# Designing a minibinder against a Flavonifractor DUF1566 protein

The target, a DUF1566 domain-containing protein from Flavonifractor: MANYTEHYQLHQWEPGDAFLRTDFNEDLEKIDAALEDKGNCRIATGSYAGTGEYGNSHPNTIQLPFPAQIVLLDVSTCHSFNSTPEYYLLFRQASSFIPNDTSNGANVLSWSDSSVSWHYTDSHSDGPFYQFNKSGQTYHYIIIG

The starting binder, three helices in 63 residues: STRREELREEMREALRQKMAEARRRGSRRAQLELQLLQPLFQQADEENNVSLMRIIVIIVERL

Predicted complex (target, then binder):
């Protein structure tokens, strides 16, 4: 039987085996490569219930367990309009996003290391829908980052 | 090291192909998101963040 671990083929020494620098360095290189391949992209998920409010005085806020690059907001449950997206991407590098092609307003984004907040800019009877904060609605999200 | 570089180059090519497809087919929304995704992918590549690179390729595929 080989004297190696199952997954990464790292050396498993038995009593009496010689310790060779090259074997040890080979294992370290395998470990370094595996850690690099796993990356450092963090993922978290969550949800919130819509309040029915919107606008500058009533922003939505998602708490971030890490300073994320993207929040994917699942809006598939709000799919009452033709050809609306099933999700929106909230980018840390962006200052706003538009809720659909026909809206005159935008959602203004504000990012910190621990949160992302947004509010819809226009006064509109569909304001809670455009802000993804409709009463009775649950919104799911994925934090990526 | 040669295999890892080949994998990353495969992801770069996959992104280029998916981004070109999205630009040809894409709505205004898709084109705006592409403008944000491309530099984020480049930053992830420079930081050796392979998992984020993969996630971005998947996102672009669905634009």
């Amino acid at each position: 039987m080989a004297n190696y671990t199952e997954h990464y083929q790292l050396h498993q020494w038995e009593p009496g085996d010689a310790f060779l620098r090259t074997d040890f360095n080979e294992d370290l290189e395998k470990i370094d490569a595996a850690l690099e391949d796993k990356g450092n992209c963090r993922i978290a998920t969550g949800s919130y219930a819509g309040t029915g409010e919107y606008g500058n005085s009533h922003p939505n806020t998602i708490q971030l367990p890490f300073p994320a690059q993207i929040v994917l907001l699942d809006v598939s449950t709000c799919h009452s309009f033709n050809s609306t997206p099933e999700y929106y991407l909230l980018f840390r590098q962006a200052s706003s996003f538009i809720p659909n092609d026909t809206s005159n307003g935008a959602n203004v984004l504000s990012w910190s290391d621990s949160s992302v907040s947004w509010h819809y800019t226009d006064s509109h009877s569909d304001g809670p829908f455009y802000q993804f904060n409709k009463s009775g609605q649950t919104y799911h999200y994925i934090i990526i980052g | 090291s040669t295999r890892r570089e080949e994998l990353r180059e495969e992801m770069r090519e996959a992104l280029r192909q998916k981004m070109a497809e999205a630009r040809r087919r894409g709505s205004r929304r898709a084109q705006l998101e592409l403008q944000l995704l491309q530099p984020l992918f480049q930053q992830a590549d420079e930081e050796n963040n392979v998992s984020l690179m993969r996630i971005i390729v998947i996102i672009v595929e669905r634009l």

The binder's second helix lies across target strand residues Ile70, Leu89 and Phe91, while its third reaches target Cys41 and Ile144. Below, residues are the binder's unless marked as the target's.

Nothing here has been assayed: all structures and effects on binding are a model's predictions. Each round modifies the best design so far, the incumbent, and is judged against it.

## Round 1

The pair p.Leu32Phe + p.Leu52Phe is predicted to strengthen binding greatly. Leu52, in helix 3, reached only target Cys41, whereas Phe52 also meets target Gln69, Ile70, Ile144 and Gly145. Phe32, in helix 2, merely grazes target Ala94. The broad ring at 52 probably fills a largely nonpolar pocket, although the changes are not separated here. Both are kept.

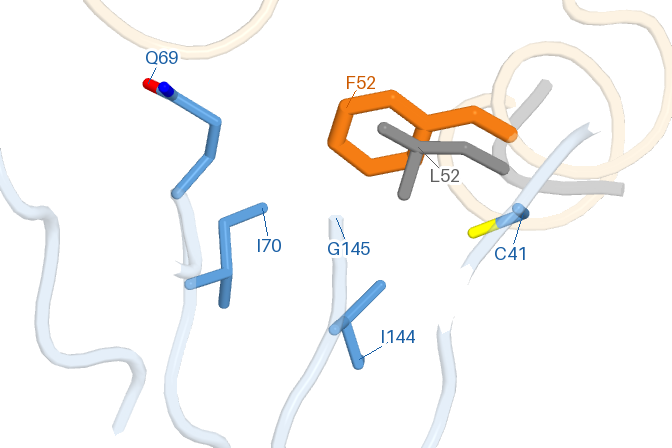
Position 52 with p.Leu52Phe (old side chain gray, new orange) beside target Cys41, Gln69, Ile70, Ile144 and Gly145 (blue). Dashes in these pictures mark polar contacts in a single prediction; the text counts only contacts that most of the models share.

## Round 2

Combining p.Glu33Ala + p.Leu37His + p.Asn48Arg is predicted to impair binding severely. The model can no longer place the binder reliably. In helix 2, Glu33 and Leu37 lay against target Phe91, while loop residue Asn48 hydrogen-bonded through its backbone to target Asn40. Shortening one side chain and making another polar may uncover Phe91. The incumbent stays.

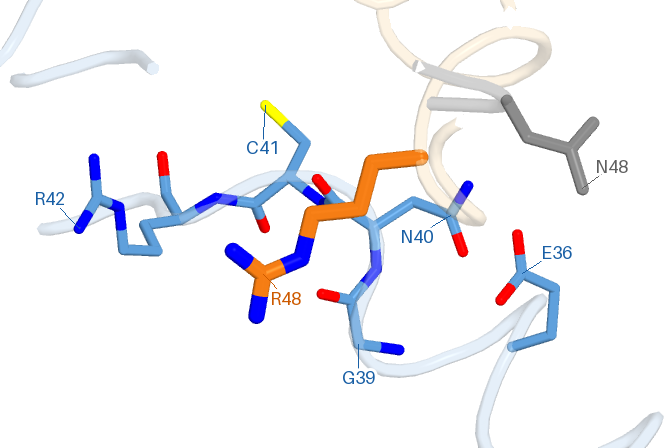
The p.Asn48Arg change, overlaid on the earlier pose, near target Gly39, Asn40 and Cys41.

## Round 3

With p.Leu36Gln + p.Glu61Arg, binding is predicted to improve. Gln36, in helix 2, retains leucine's contact with target Phe91 and adds side-chain and backbone hydrogen bonds to target Gln93. Nearby, Ser27 and Arg28 gain hydrogen bonds to target Asp101. Arg61 makes no stable contact, so glutamine's ability both to pack and to bond is the likelier explanation. This becomes the incumbent.

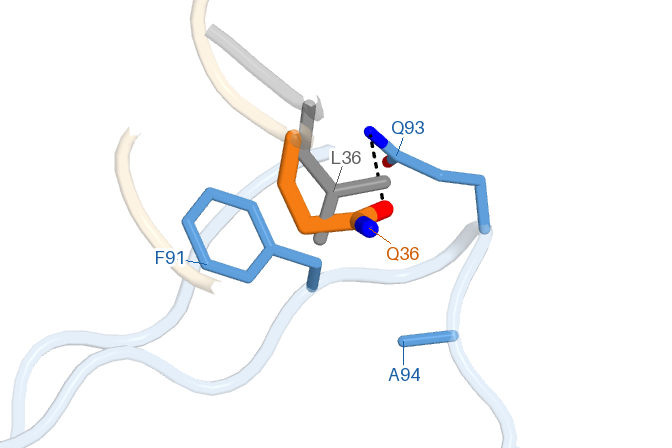
The p.Leu36Gln change beside target Phe91, Gln93 and Ala94.

## Round 4

The changes p.Glu10Gln + p.Met11Phe are predicted to leave binding essentially unchanged. Neither helix 1 position engages the target before or after, and the changes are dropped.

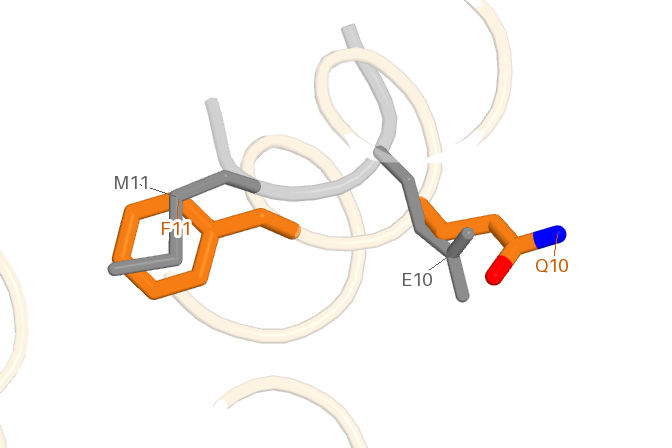
The p.Glu10Gln + p.Met11Phe changes, with no target residue close enough to draw.

## Round 5

For p.Arg28Trp + p.Glu33Leu, the model predicts much weaker binding. No dependable pose emerges. Arg28, early in helix 2, rested on target Ile98 and hydrogen-bonded to the backbone of target Asp101 and Ser103, an arrangement a rigid indole is unlikely to reproduce. Losing Glu33 from target Leu89 and Phe91 may also matter. Neither change is kept.

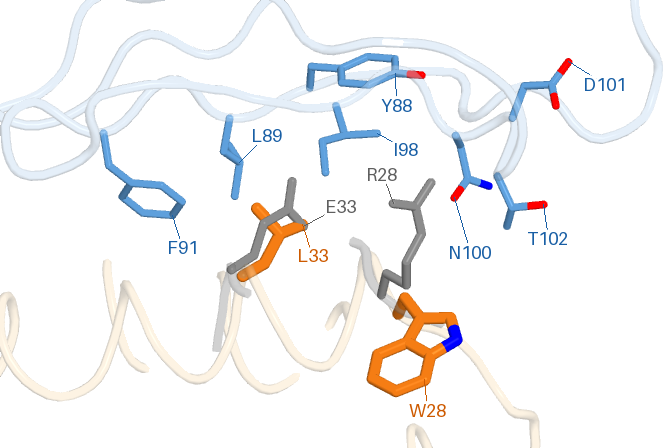
The p.Arg28Trp + p.Glu33Leu changes near target Leu89, Phe91, Ile98 and Asp101.

## Round 6

The pair p.Ser1Lys + p.Phe52Leu is predicted to weaken binding sharply. The N-terminal residue loses its hydrogen bond to target Glu36, and Leu52 withdraws from the pocket, touching only target Cys41. Leucine seems too small to span this site. The incumbent holds.

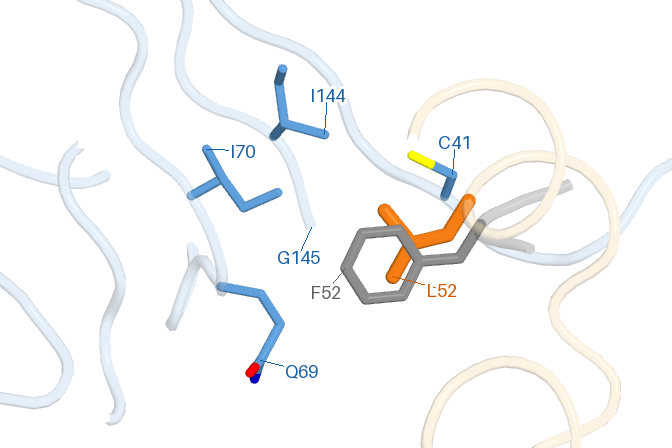
The p.Phe52Leu change beside target Cys41, Gln69, Ile70, Ile144 and Gly145.

## Round 7

Introducing p.Arg4Trp + p.Ile55Leu is predicted to impair binding greatly. Trp4, in helix 1, gives up only arginine's faint contact with target Glu36. In helix 3, Leu55 keeps target Cys41 but loses target Ile43 and Ile144, and hydrogen bonds from Gln36 and Asn49 also disappear. Leucine and isoleucine are isomers, so branching may matter here more than size. Both changes are discarded.

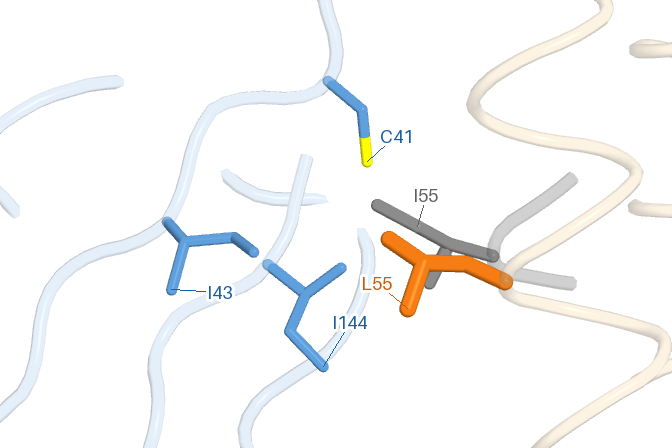
The p.Ile55Leu change beside target Cys41, Ile43 and Ile144.

## Round 8

Binding is predicted to stay about the same with p.Ser1Gln + p.Val50Ile. Ile50, in helix 3, settles against target Glu36, which valine only brushed. Gln1 loses serine's hydrogen bond to that residue without evident cost, suggesting that round 6 owed more to position 52. The incumbent remains.

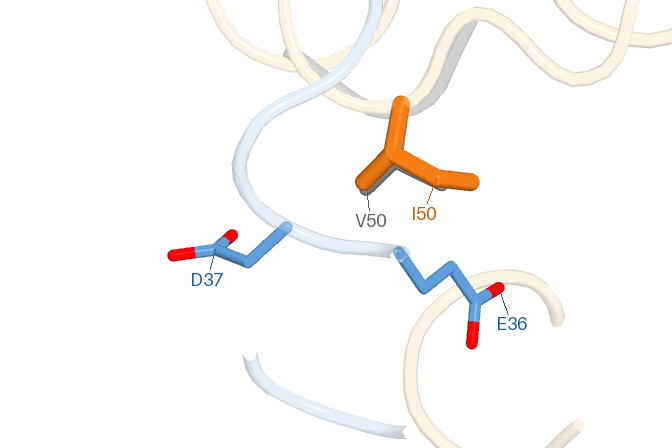
The p.Val50Ile change near target Glu36 and Asp37.

## Round 9

The changes p.Ser27Asn + p.Ser51Val are predicted to weaken binding. In the loop before helix 2, Asn27 loses serine's hydrogen bond to target Asp101, as do the backbones of Arg28 and Arg29. Val51, in helix 3, touches target Lys38 and Cys41 but lacks the hydroxyl that bonded to their backbone. Either loss could be responsible, and both serines are retained.

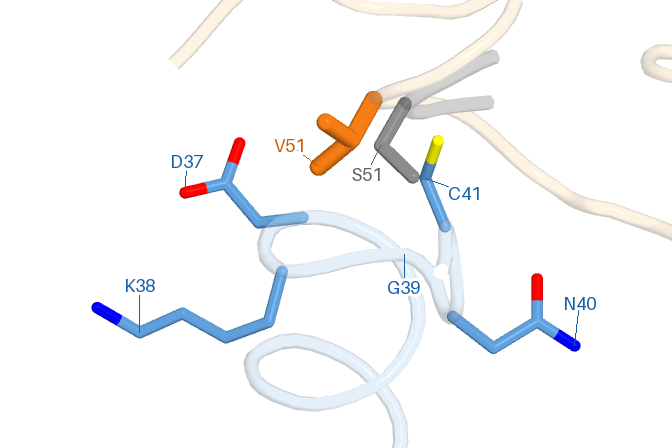
The p.Ser51Val change beside target Lys38, Gly39, Asn40 and Cys41.

## Round 10

Together, p.Arg28Ser + p.Arg29Ser are predicted to impair binding heavily. Besides the Arg28 contacts, the design loses those of Arg29, which lay on target Tyr88 and hydrogen-bonded to target Tyr87 and Asp101. Neither serine holds a contact, presumably because each is too short to reach. The arginines stay.

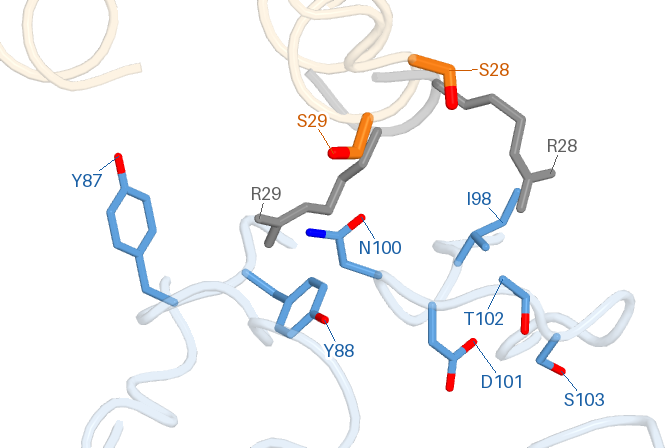
The p.Arg28Ser + p.Arg29Ser changes near target Tyr87, Tyr88, Ile98, Asp101 and Ser103.

## Round 11

The pair p.Ala20Glu + p.Phe52Leu is predicted to impair binding. Position 20, in helix 1, stays clear of the target. Leu52 again reaches only target Cys41, and Ile55 loses its own contact with that residue, pointing to poorer packing along helix 3. The incumbent is unchanged.

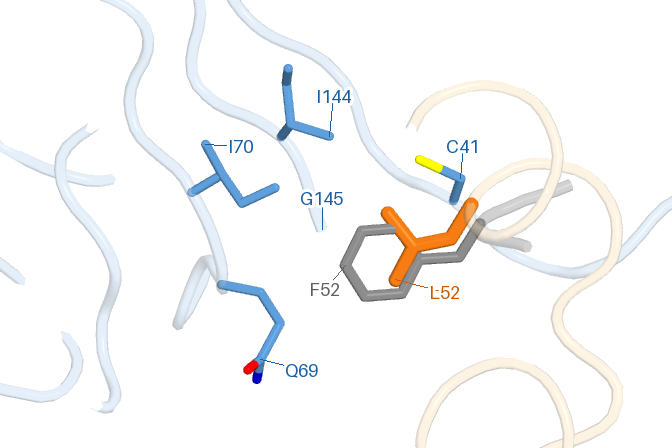
The p.Phe52Leu change with target Cys41, Ile70 and Ile144.

## Round 12

With p.Ala30Lys + p.Pro39Arg + p.Phe52Leu, binding is predicted to remain much as it was. Leu52 sheds the same pocket contacts, and Leu40 leaves target Phe91 and Gln93. In helix 2, Lys30 makes no lasting contact and Arg39, like proline, only skims target Gln93. The contacts do not explain the outcome, though the helix 2 changes may offset the missing ring. None is adopted.

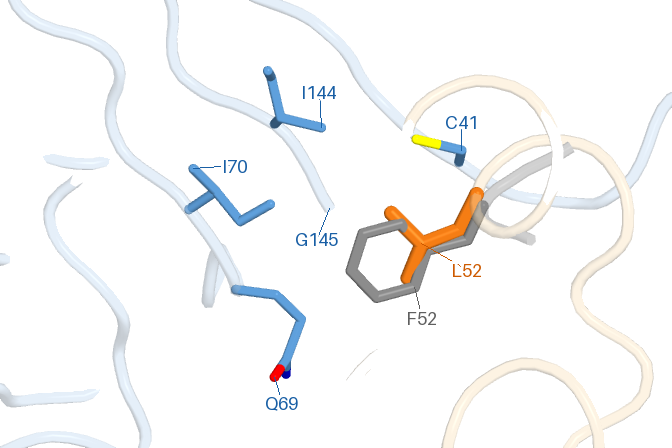
The p.Phe52Leu change among target Cys41, Gln69, Ile70 and Ile144.

## Round 13

The set p.Arg29Phe + p.Glu33Asn + p.Leu40Glu is predicted to weaken binding drastically. The binder's placement becomes uncertain. In helix 2, phenylalanine lacks arginine's hydrogen-bonding group, asparagine is shorter than glutamate, and Glu40 puts a charge where leucine met target Gln69, Ile70, Phe91 and Gln93. Any of these could be costly, and the incumbent stands.

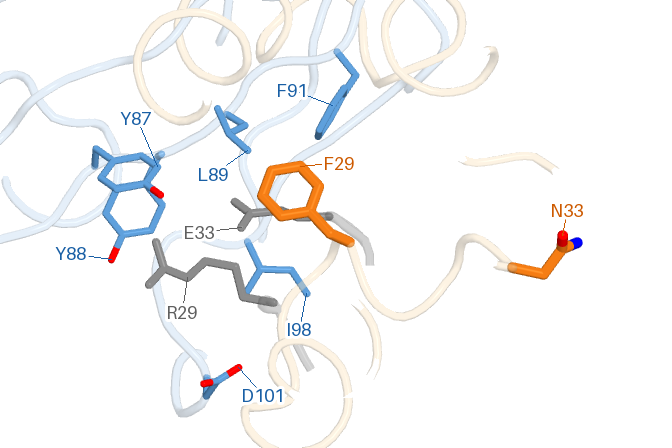
The p.Arg29Phe + p.Glu33Asn changes, overlaid on the earlier pose, near target Tyr87, Tyr88, Leu89 and Phe91.

## Round 14

The set p.Thr2Ser + p.Ala30Arg + p.Pro39Lys is predicted to strengthen binding. Ser2 and Arg30 make no stable contact, and Lys39 only grazes target Gln93. Elsewhere, Arg28, Arg29 and Leu37 gain packing, while Leu40, Asn49 and Phe52 give up some contact. The cause may be indirect: removing proline could regularize helix 2, and added positive charge may suit the target's nearby acidic residues. Either would also fit round 12. All three changes enter the incumbent.

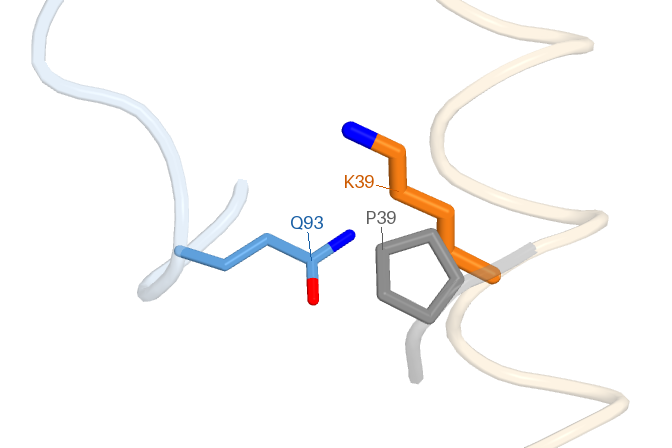
The p.Pro39Lys change near target Gln93.

## Round 15

Binding is predicted to weaken greatly with p.Leu37Lys + p.Leu40Gln. The model finds no convincing pose. Between them, these helix 2 leucines covered target Ile70, Leu89 and Phe91, and polar replacements probably pay too much to shed water against this hydrophobic surface. The leucines remain.

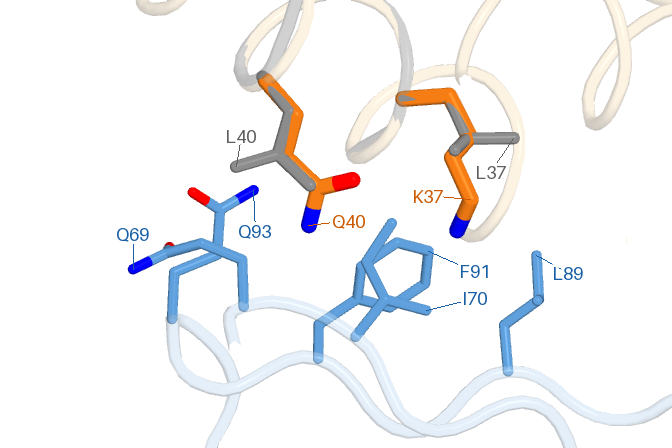
The p.Leu37Lys + p.Leu40Gln changes, overlaid on the earlier pose, near target Ile70, Leu89 and Phe91.

## Round 16

The pair p.Gln36Ala + p.Phe52Leu is predicted to impair binding severely. Ala36 still touches target Phe91 but makes no hydrogen bond to target Gln93, and Leu52 keeps only target Cys41. Two separate anchors appear to loosen at once, so their shares are unknown. The incumbent is retained.

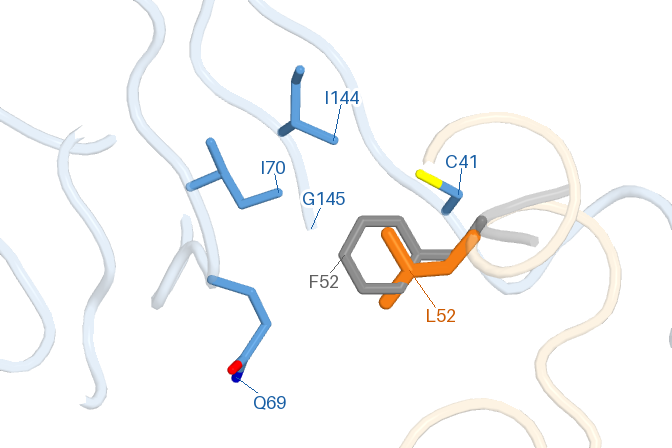
The p.Phe52Leu change next to target Cys41, Gln69, Ile70 and Ile144.

## Round 17

For p.Glu33His + p.Gln36Leu, the model predicts far weaker binding. His33 adds target Tyr88 to glutamate's contacts, and Arg30 gains a salt bridge to target Glu86. However, Leu36 loses the hydrogen bonds to target Gln93, and Arg28 and Arg29 lose bonds to the backbone of target Ser103 and Tyr87. The new contacts apparently cannot replace these. Neither change is kept.

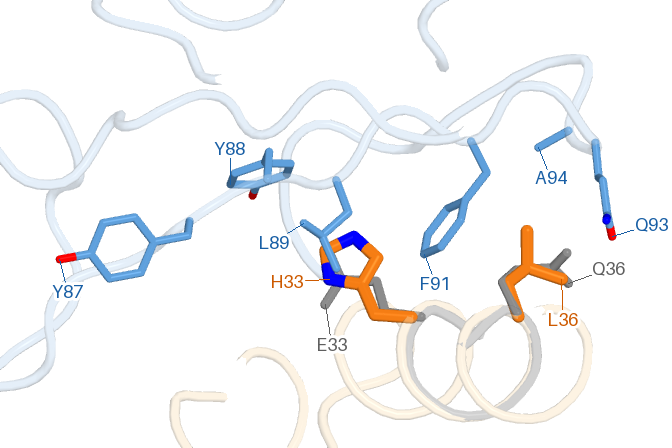
The p.Glu33His + p.Gln36Leu changes near target Tyr88, Leu89, Phe91 and Gln93.

## The final design

The best design comes from round 14 and carries p.Thr2Ser + p.Ala30Arg + p.Leu32Phe + p.Leu36Gln + p.Pro39Lys + p.Leu52Phe + p.Glu61Arg. It is predicted to bind far more strongly than the start, with a confidently modelled interface.

Its sequence: SSRREELREEMREALRQKMAEARRRGSRRRQFELQQLQKLFQQADEENNVSFMRIIVIIVRRL

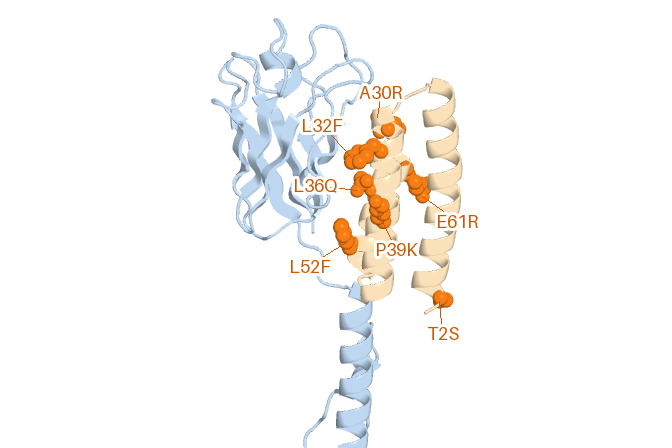
The final complex, with the target pale blue, the binder pale orange and side chains that differ from the start as orange spheres.

## What this target wants

The predictions favor a hydrophobic center: Leu37 and Leu40 over the patch formed by target Ile70, Leu89 and Phe91, with an aromatic ring at 52 and isoleucine at 55 against target Cys41 and Ile144.

Around it, they favor polar side chains of the right length. Gln36 bonds to target Gln93, Arg28 and Arg29 reach the target's Tyr87 and Asp101 regions, and Ser27 and Ser51 supply small hydroxyl groups. Glu33, on target Leu89 and Phe91, is worth keeping, since every variant replacing it is predicted to bind far more weakly. Basic residues at 30 and 39 also appear helpful.

The predictions argue against polar residues at 37 and 40, leucine at 52 or 55, and removing the hydrogen-bonding groups at 28, 29 and 36. Because every round combines changes, each of these preferences is an inference from the pattern.